A glutamate on one helix of the large ribosomal subunit protein uL29, from the Bacteroidota/Chlorobiota group, lay ringed by hydrogen bonds from a single loop of a designed antibody Fv. The structures and binding effects described here all came from computational prediction, and none was measured.

Target sequence: MKAHEIRQLTVEEIKKRIQDEEVNRGHLKFQLATRQLASPILVRASRRNIARLKTILNEKLSQENLKIENKGI

Starting Fv: VH: EVQLQESGPGLVKPSQSLSLTCTVTGYSITRGRYWNWLRQLPGNKLEWMGYISYGGSTRYNPSLKRRISITRDTSKNQFFLQLNSVTTEDTATYYCARASIVYSFYIDYWGQGTSVTVSS VL: DIQMTQTTSSLSASLGDRVTISCRASQDIDSGLNWYQQKPDGTVKLLIYYALLLRSGVPSRFSGSGSGTDYSLTISNLDQDDIATYFCQQGDDSPYTFGGGTKLEIK

Predicted starting complex, target first:
């Protein structure tokens, strides 16, 4: 999922995507460690997706915090 | 098991709106995933039209911009296509579909398709 | 928009044959390539996603390969049930675009 696509999701949707991706990454790591998965390419792809989701989430949360602080005047 | 079924009128007059319903069974449309409309135009031309996400966010193909609306009724586990100002070029088989985004976007369940003709 | 090209629109083969269907993207799609089978009655199902991953329940005689811009679907030991049109689709960036399809016929 590209950054511009993630930005059109809500904060709650992004949080759920991260939660689901973390569970999936845990399954992939277990499969790799038990040799049920022959290549680490899917683990690397999952790691990149999680990082991108977290970056956009932090961006959105920072924007929400700035709006709340400006409102307080 | 997850099933999707399209319903709606098979004949629409030019300049009117096309409205279709997708009824989903075996999976809640608010639980997860992406709920899509696609169409197959003459000549095997498959086109992704857009989706509504499990959280209600929408994304549309820019080629259909301002004519397309995708909505849902979560209590009936249904989602809807509205395509405004149709022409004969909108004559196609329309599919609803469930998509996942794990590493990239892919469609894991398709409806059986419904034929729509735009004609006077 | 990412353009997907299947240069072969029709392919004829015999039962038991091995065939390869090609798909090219107009830019690197980072293995975000899917293959779908459309039967003559119009029903569509997913075969392969992320270039290489076989959908659960799909026979192992279907396999995907490729990276970057060039991708292929290989069907081994062709069966009568494999008569269909095969579409590639990129899922890397919206709008998610399809190839023109390759119709597989049995001689």
């Amino acid at each position: 999922m590209k950054a511009h696509e993630i930005r059109q999701l809500t904060v709650e949707e992004i949080k759920k995507r991260i939660q689901d991706e973390e569970v999936n990454r845990g399954h992939l790591k277990f499969q790799l460690a038990t040799r049920q998965l022959a290549s680490p390419i899917l683990v690397r792809a999952s790691r990149r997706n999680i990082a991108r989701l977290k970056t956009i989430l932090n961006e959105k949360l920072s924007q929400e915090n700035l709006k709340i602080e400006n409102k307080g005047i | 098991e997850v099933q999707l079924q399209e319903s709606g009128p098979g004949l629409v007059k030019p300049s009117q709106s096309l409205s279709l319903t997708c009824t989903v069974t075996g999976y809640s449309i608010t639980r997860g995933r992406y709920w899509n409309w696609l169409r197959q135009l003459p000549g095997n031309k498959l086109e992704w039209m857009g989706y509504i996400s499990y959280g209600g966010s929408t994304r549309y193909n820019p080629s259909l911009k301002r004519r397309i609306s995708i909505t849902r009724d979560t209590s009936k586990n249904q989602f809807f296509l509205q395509l405004n100002s149709v022409t004969t070029e909108d004559t196609a088989t329309y599919y609803c579909a469930r998509a996942s985004i794990v590493y990239s976007f892919y469609i894991d369940y398709w409806g059986q398709g419904t034929s729509v003709t735009v004609s006077s | 928009d990412i353009q997907m090209t299947q240069t072969t629109s029709s392919l004829s083969a015999s039962l038991g044959d091995r065939v390869t269907i090609s798909c090219r993207a107009s830019q690197d799609i980072d293995s975000g390539l899917n293959w779908y089978q459309q039967k003559p009655d119009g029903t569509v199902k997913l075969l392969i996603y992320y270039a290489l991953l076989l959908r659960s329940g799909v026979p192992s005689r279907f396999s995907g390969s490729g990276s970057g811009t060039d991708y292929s679907l290989t069907i081994s030991n062709l069966d009568q049930d494999d008569i269909a049109t095969y579409f590639c689709q990129q899922g890397d960036d919206s709008p998610y675009t399809f190839g023109g399809g390759t119709k597989l016929e049995i001689k």

Numbering runs sequentially along each chain, with binder residues marked VH or VL. The glutamate was target E13, held by VH S53, Y54, G55 and S57 in CDR-H2. CDR-L3 met target K2, H4 and E5, while CDR-H3 and CDR-L2 shared a nonpolar patch around target L42 and A45. Each candidate was made from the current lead, initially the starting Fv, and compared with it.

## Candidate 1: VH G55→N

The CDR-H2 mutation VH G55→N was expected to hurt binding severely. The glycine backbone had hydrogen-bonded to target E13, and with asparagine the complex could not be modelled reliably. The loop may depend on a backbone shape that glycine adopts most easily.

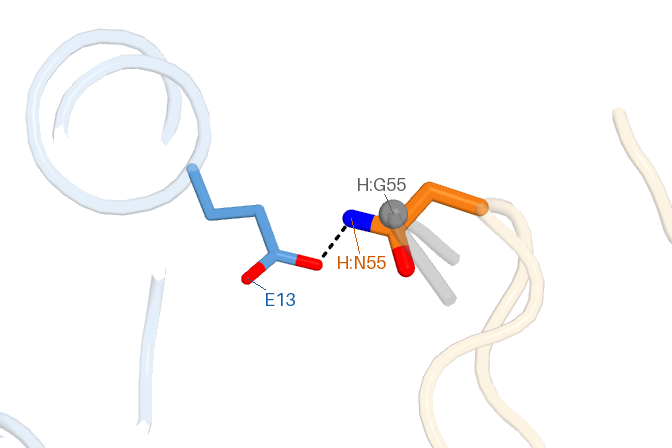
VH G55→N beside target E13, with the old side chain in gray, the new one in orange and target residues in blue. In every panel, a dashed line is a polar contact in that particular model; a bond that most other predictions lack is treated as absent in the text.

## Candidate 2: VL S94→A

VL S94→A, in CDR-L3, underperformed in silico. Alanine lacks the hydroxyl that serine had offered to target E5. Losing that hydrogen bond was a plausible cause, although no dependable structure emerged to confirm it.

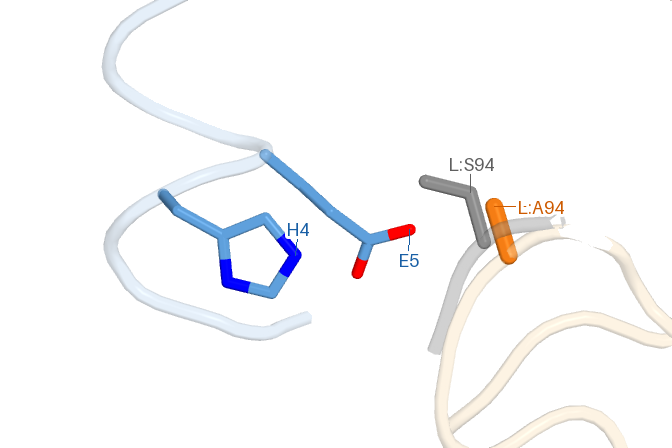
VL S94→A with target H4 and E5.

## Candidate 3: VH G55→F

VH G55→F was expected to hurt. Phenylalanine lay against target E13 and K16, but the glycine's backbone hydrogen bond disappeared, as did the contacts of neighbouring VH Y54 with E13. Gains elsewhere, including a salt bridge from VH R59 to target E5, apparently could not make up for a disturbed CDR-H2.

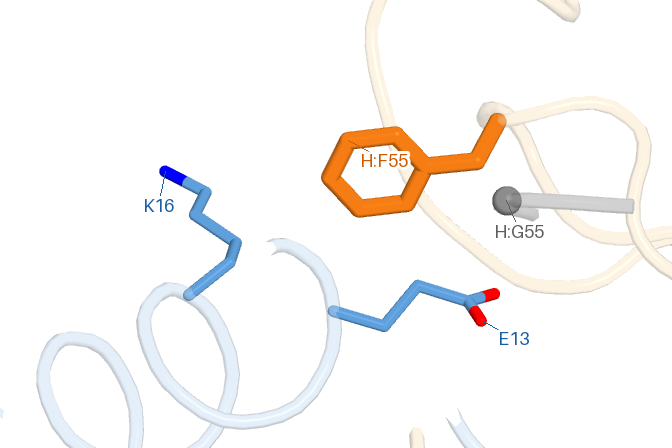
VH G55→F with target E13 and K16.

## Candidate 4: VH I101→L

With VH I101→L in CDR-H3, the Fv underperformed in silico. Leucine preserved the packing against target M1 and the backbone hydrogen bond to target R17, and even added packing against R17. The contacts therefore did not explain the decline.

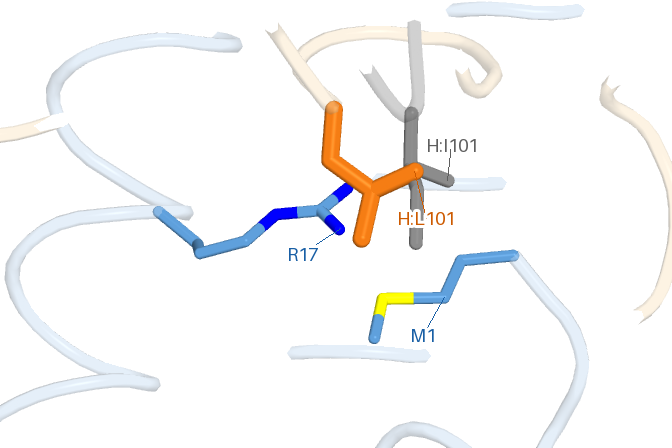
VH I101→L with target M1 and R17.

## Candidate 5: VL L53→I

VL L53→I, in CDR-L2, outperformed the starting Fv in silico and gave a new current lead. Both isomers rested against target L42. Isoleucine, which branches closer to the backbone, may have fitted this nonpolar surface better, though the contacts showed no difference.

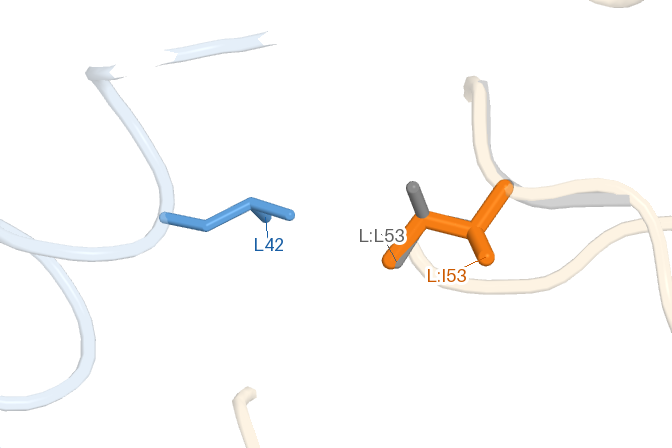
VL L53→I beside target L42.

## Candidate 6: VH V102→I

The CDR-H3 mutation VH V102→I was expected to help and was carried forward. Valine's backbone had hydrogen-bonded to target N49, whereas isoleucine only grazed target E21 and N24. A backbone hydrogen bond between VL S94 and target E5 also vanished, so the contacts offered no clear reason for the gain.

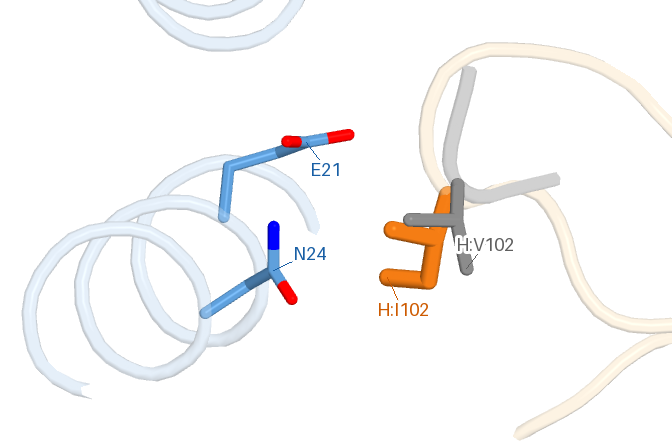
VH V102→I with target E21 and N24.

## Candidate 7: VL D30→W

VL D30→W, in CDR-L1, underperformed the current lead by a wide margin in silico. Aspartate had formed a salt bridge with target R48, but tryptophan merely brushed target K2, and VH Y34 lost its packing against target M1. A bulky neutral ring was probably a poor substitute for the charge pair.

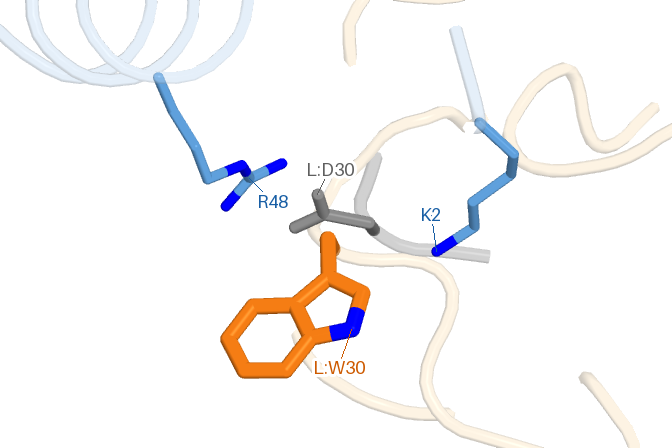
VL D30→W with target K2 and R48.

## Candidate 8: VH Y54→R

In CDR-H2, VH Y54→R was expected to hurt greatly. Tyrosine had hydrogen-bonded to the backbone of target E13 and packed against E13 and K16. The arginine variant yielded no trustworthy binding geometry, perhaps because it removed the ring and brought positive charge near target K16 and R17.

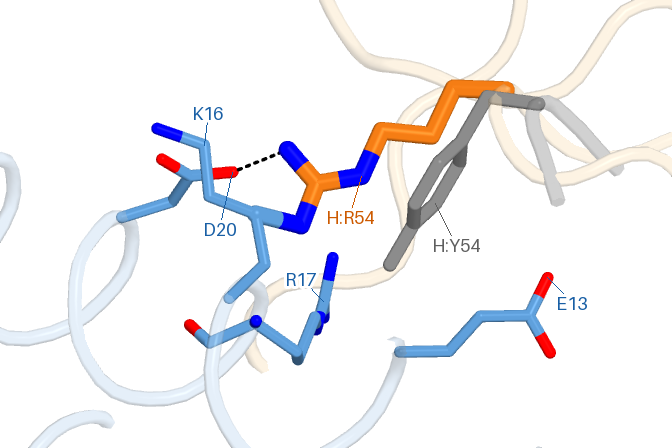
VH Y54→R with target E13, K16, R17 and D20.

## Candidate 9: VH R31→Y

VH R31→Y, in CDR-H1, made little difference in silico and was not kept. Either side chain made only glancing contact with target K16, consistent with a position at the rim of the interface.

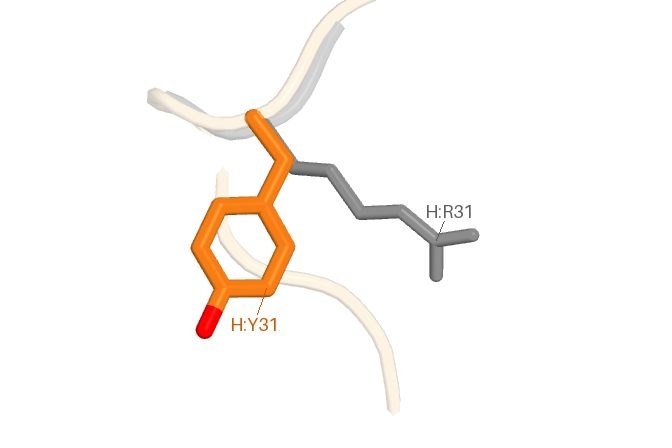
VH R31→Y, with no target residue close enough to be drawn.

## Candidate 10: VL D93→Y

The candidate bearing VL D93→Y underperformed badly in silico. This CDR-L3 aspartate had sat near the like charge of target E5, but it had also packed against target K2 and hydrogen-bonded to target H4. With tyrosine, no convincing complex was predicted. Any relief from repulsion was presumably outweighed by lost contacts or added bulk.

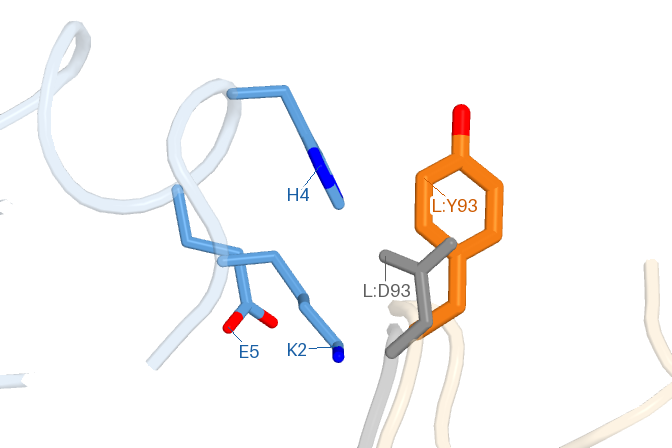
VL D93→Y with target K2, H4 and E5.

## Candidate 11: VL Y96→E

VL Y96→E, also in CDR-L3, was expected to hurt. A hydrogen bond to target E5 gave way to a carboxylate that probably repelled it. VH R59 gained a salt bridge to E5 but lost its hydrogen bond to target Q8, and VH Y103 no longer packed against target A45.

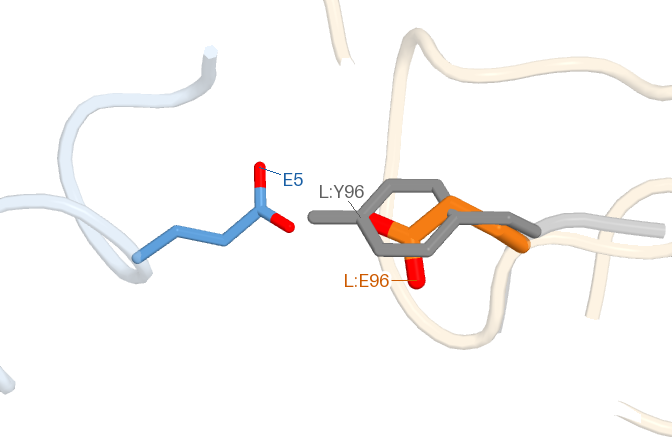
VL Y96→E beside target E5.

## Candidate 12: VH I102→L

VH I102→L was expected neither to help nor to hurt, so isoleucine stayed. Where isoleucine had skimmed target E21 and N24, leucine packed against N24 and restored the backbone hydrogen bond to target N49. Since valine had made that bond too, it seemed not to be what distinguished the variants here.

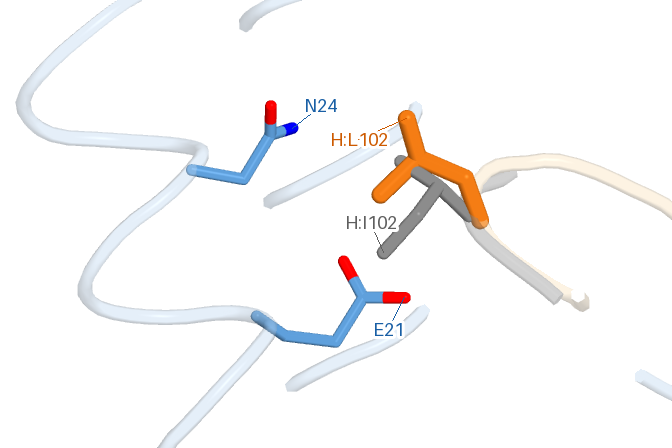
VH I102→L with target E21 and N24.

## Candidate 13: VL S94→Y

In silico, VL S94→Y underperformed sharply. Serine still hydrogen-bonded to target E5 in the current lead, while the tyrosine variant could not be placed on the target with confidence. Tyrosine also has a hydroxyl, but its ring probably held that group too far out.

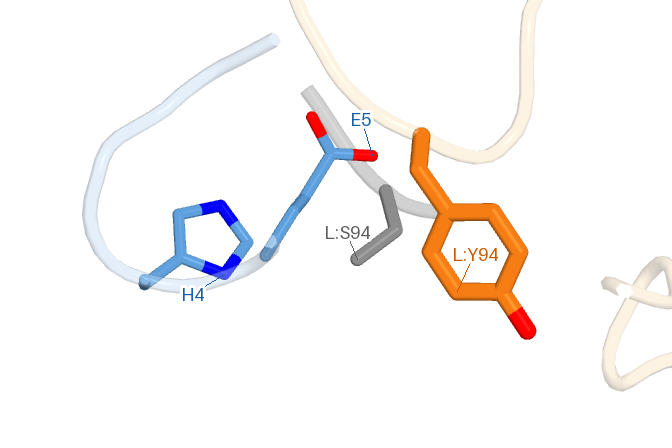
VL S94→Y with target H4 and E5.

## Candidate 14: VL S94→H

VL S94→H was expected to hurt severely. Histidine could in principle replace serine's hydrogen bond to target E5, yet no reliable complex emerged. Together with alanine and tyrosine, it suggested that this position needed a side chain both small and polar.

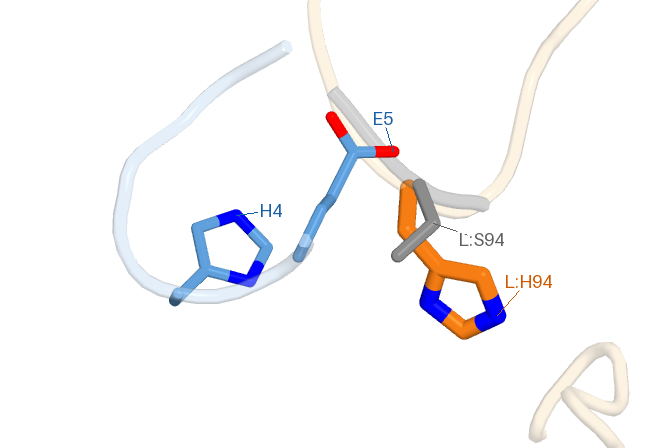
VL S94→H with target H4 and E5.

## Candidate 15: VH I101→L

VH I101→L, now made alongside VL I53 and VH I102, underperformed heavily in silico. In this background isoleucine packed against both target M1 and R17. Leucine kept the M1 contact and the backbone hydrogen bond to R17 but lost the R17 packing, while VH R31 gained a backbone hydrogen bond to target K16. The lost packing may have deepened the penalty, but could not explain leucine's earlier decline.

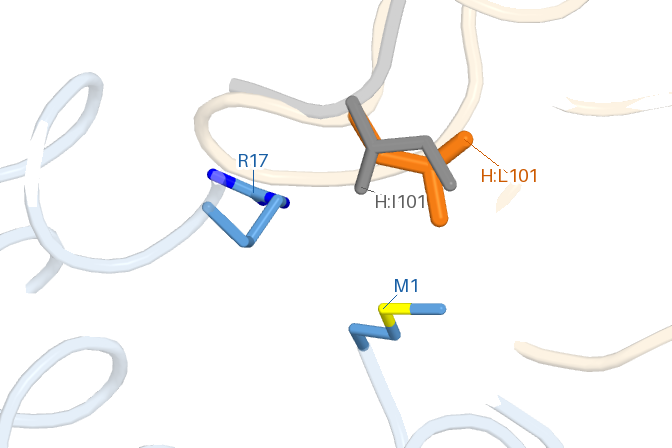
VH I101→L beside target M1 and R17.

## Candidate 16: VH I101→V

VH I101→V outperformed the current lead in silico and was kept. Valine retained the packing against target M1 and R17, although the backbone hydrogen bond to R17 was lost, as was the contact of VH Y103 with target A45. The contacts alone did not explain the gain. Valine and isoleucine both branch at the β-carbon and leucine does not, so that shape may have suited the position.

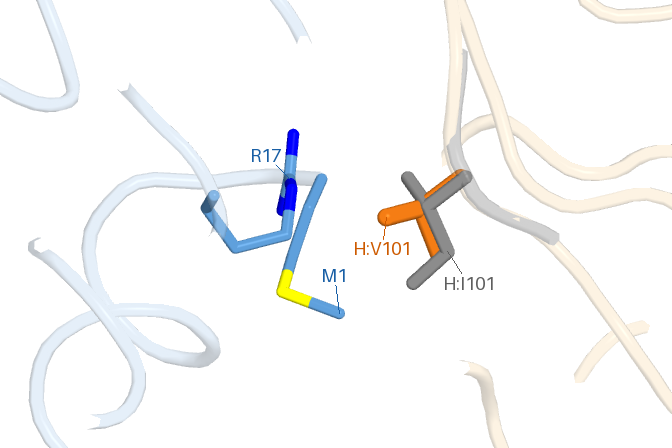
VH I101→V with target M1 and R17.

## The resulting Fv and its interface

Candidate 16 was the best design overall. It combined VL L53→I, VH V102→I and VH I101→V, far outperformed the starting Fv in silico, and had a confidently predicted interface.

Final Fv: VH: EVQLQESGPGLVKPSQSLSLTCTVTGYSITRGRYWNWLRQLPGNKLEWMGYISYGGSTRYNPSLKRRISITRDTSKNQFFLQLNSVTTEDTATYYCARASVIYSFYIDYWGQGTSVTVSS VL: DIQMTQTTSSLSASLGDRVTISCRASQDIDSGLNWYQQKPDGTVKLLIYYALILRSGVPSRFSGSGSGTDYSLTISNLDQDDIATYFCQQGDDSPYTFGGGTKLEIK

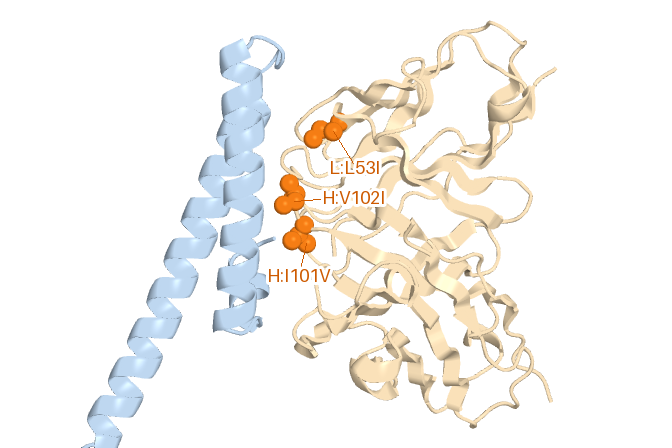
The whole final complex, with the target in pale blue, the binder in pale orange and side chains that differ from the start as orange spheres.

The predictions favored a binder that preserved its polar anchors. Around target E13, these were VH S53 and S57, an aromatic VH Y54 and glycine at VH 55. Target E5 was met by the hydroxyls of VL S94 and Y96 and the charge of VH R59. Aspartates at VL 30, 92 and 93 served target R48, K2 and H4.

The predicted gains came from modest changes among aliphatic side chains: valine at VH 101 against target M1 and R17, isoleucine or leucine at VH 102, and isoleucine at VL 53, which joined VL Y50 and VH Y103 on target L42. The predictions disfavored leucine at VH 101, a new acid beside target E5, arginine at VH 54, replacement of VH G55, loss of the VL S94 hydroxyl, and bulky rings in place of the small polar residues of CDR-L1 and CDR-L3.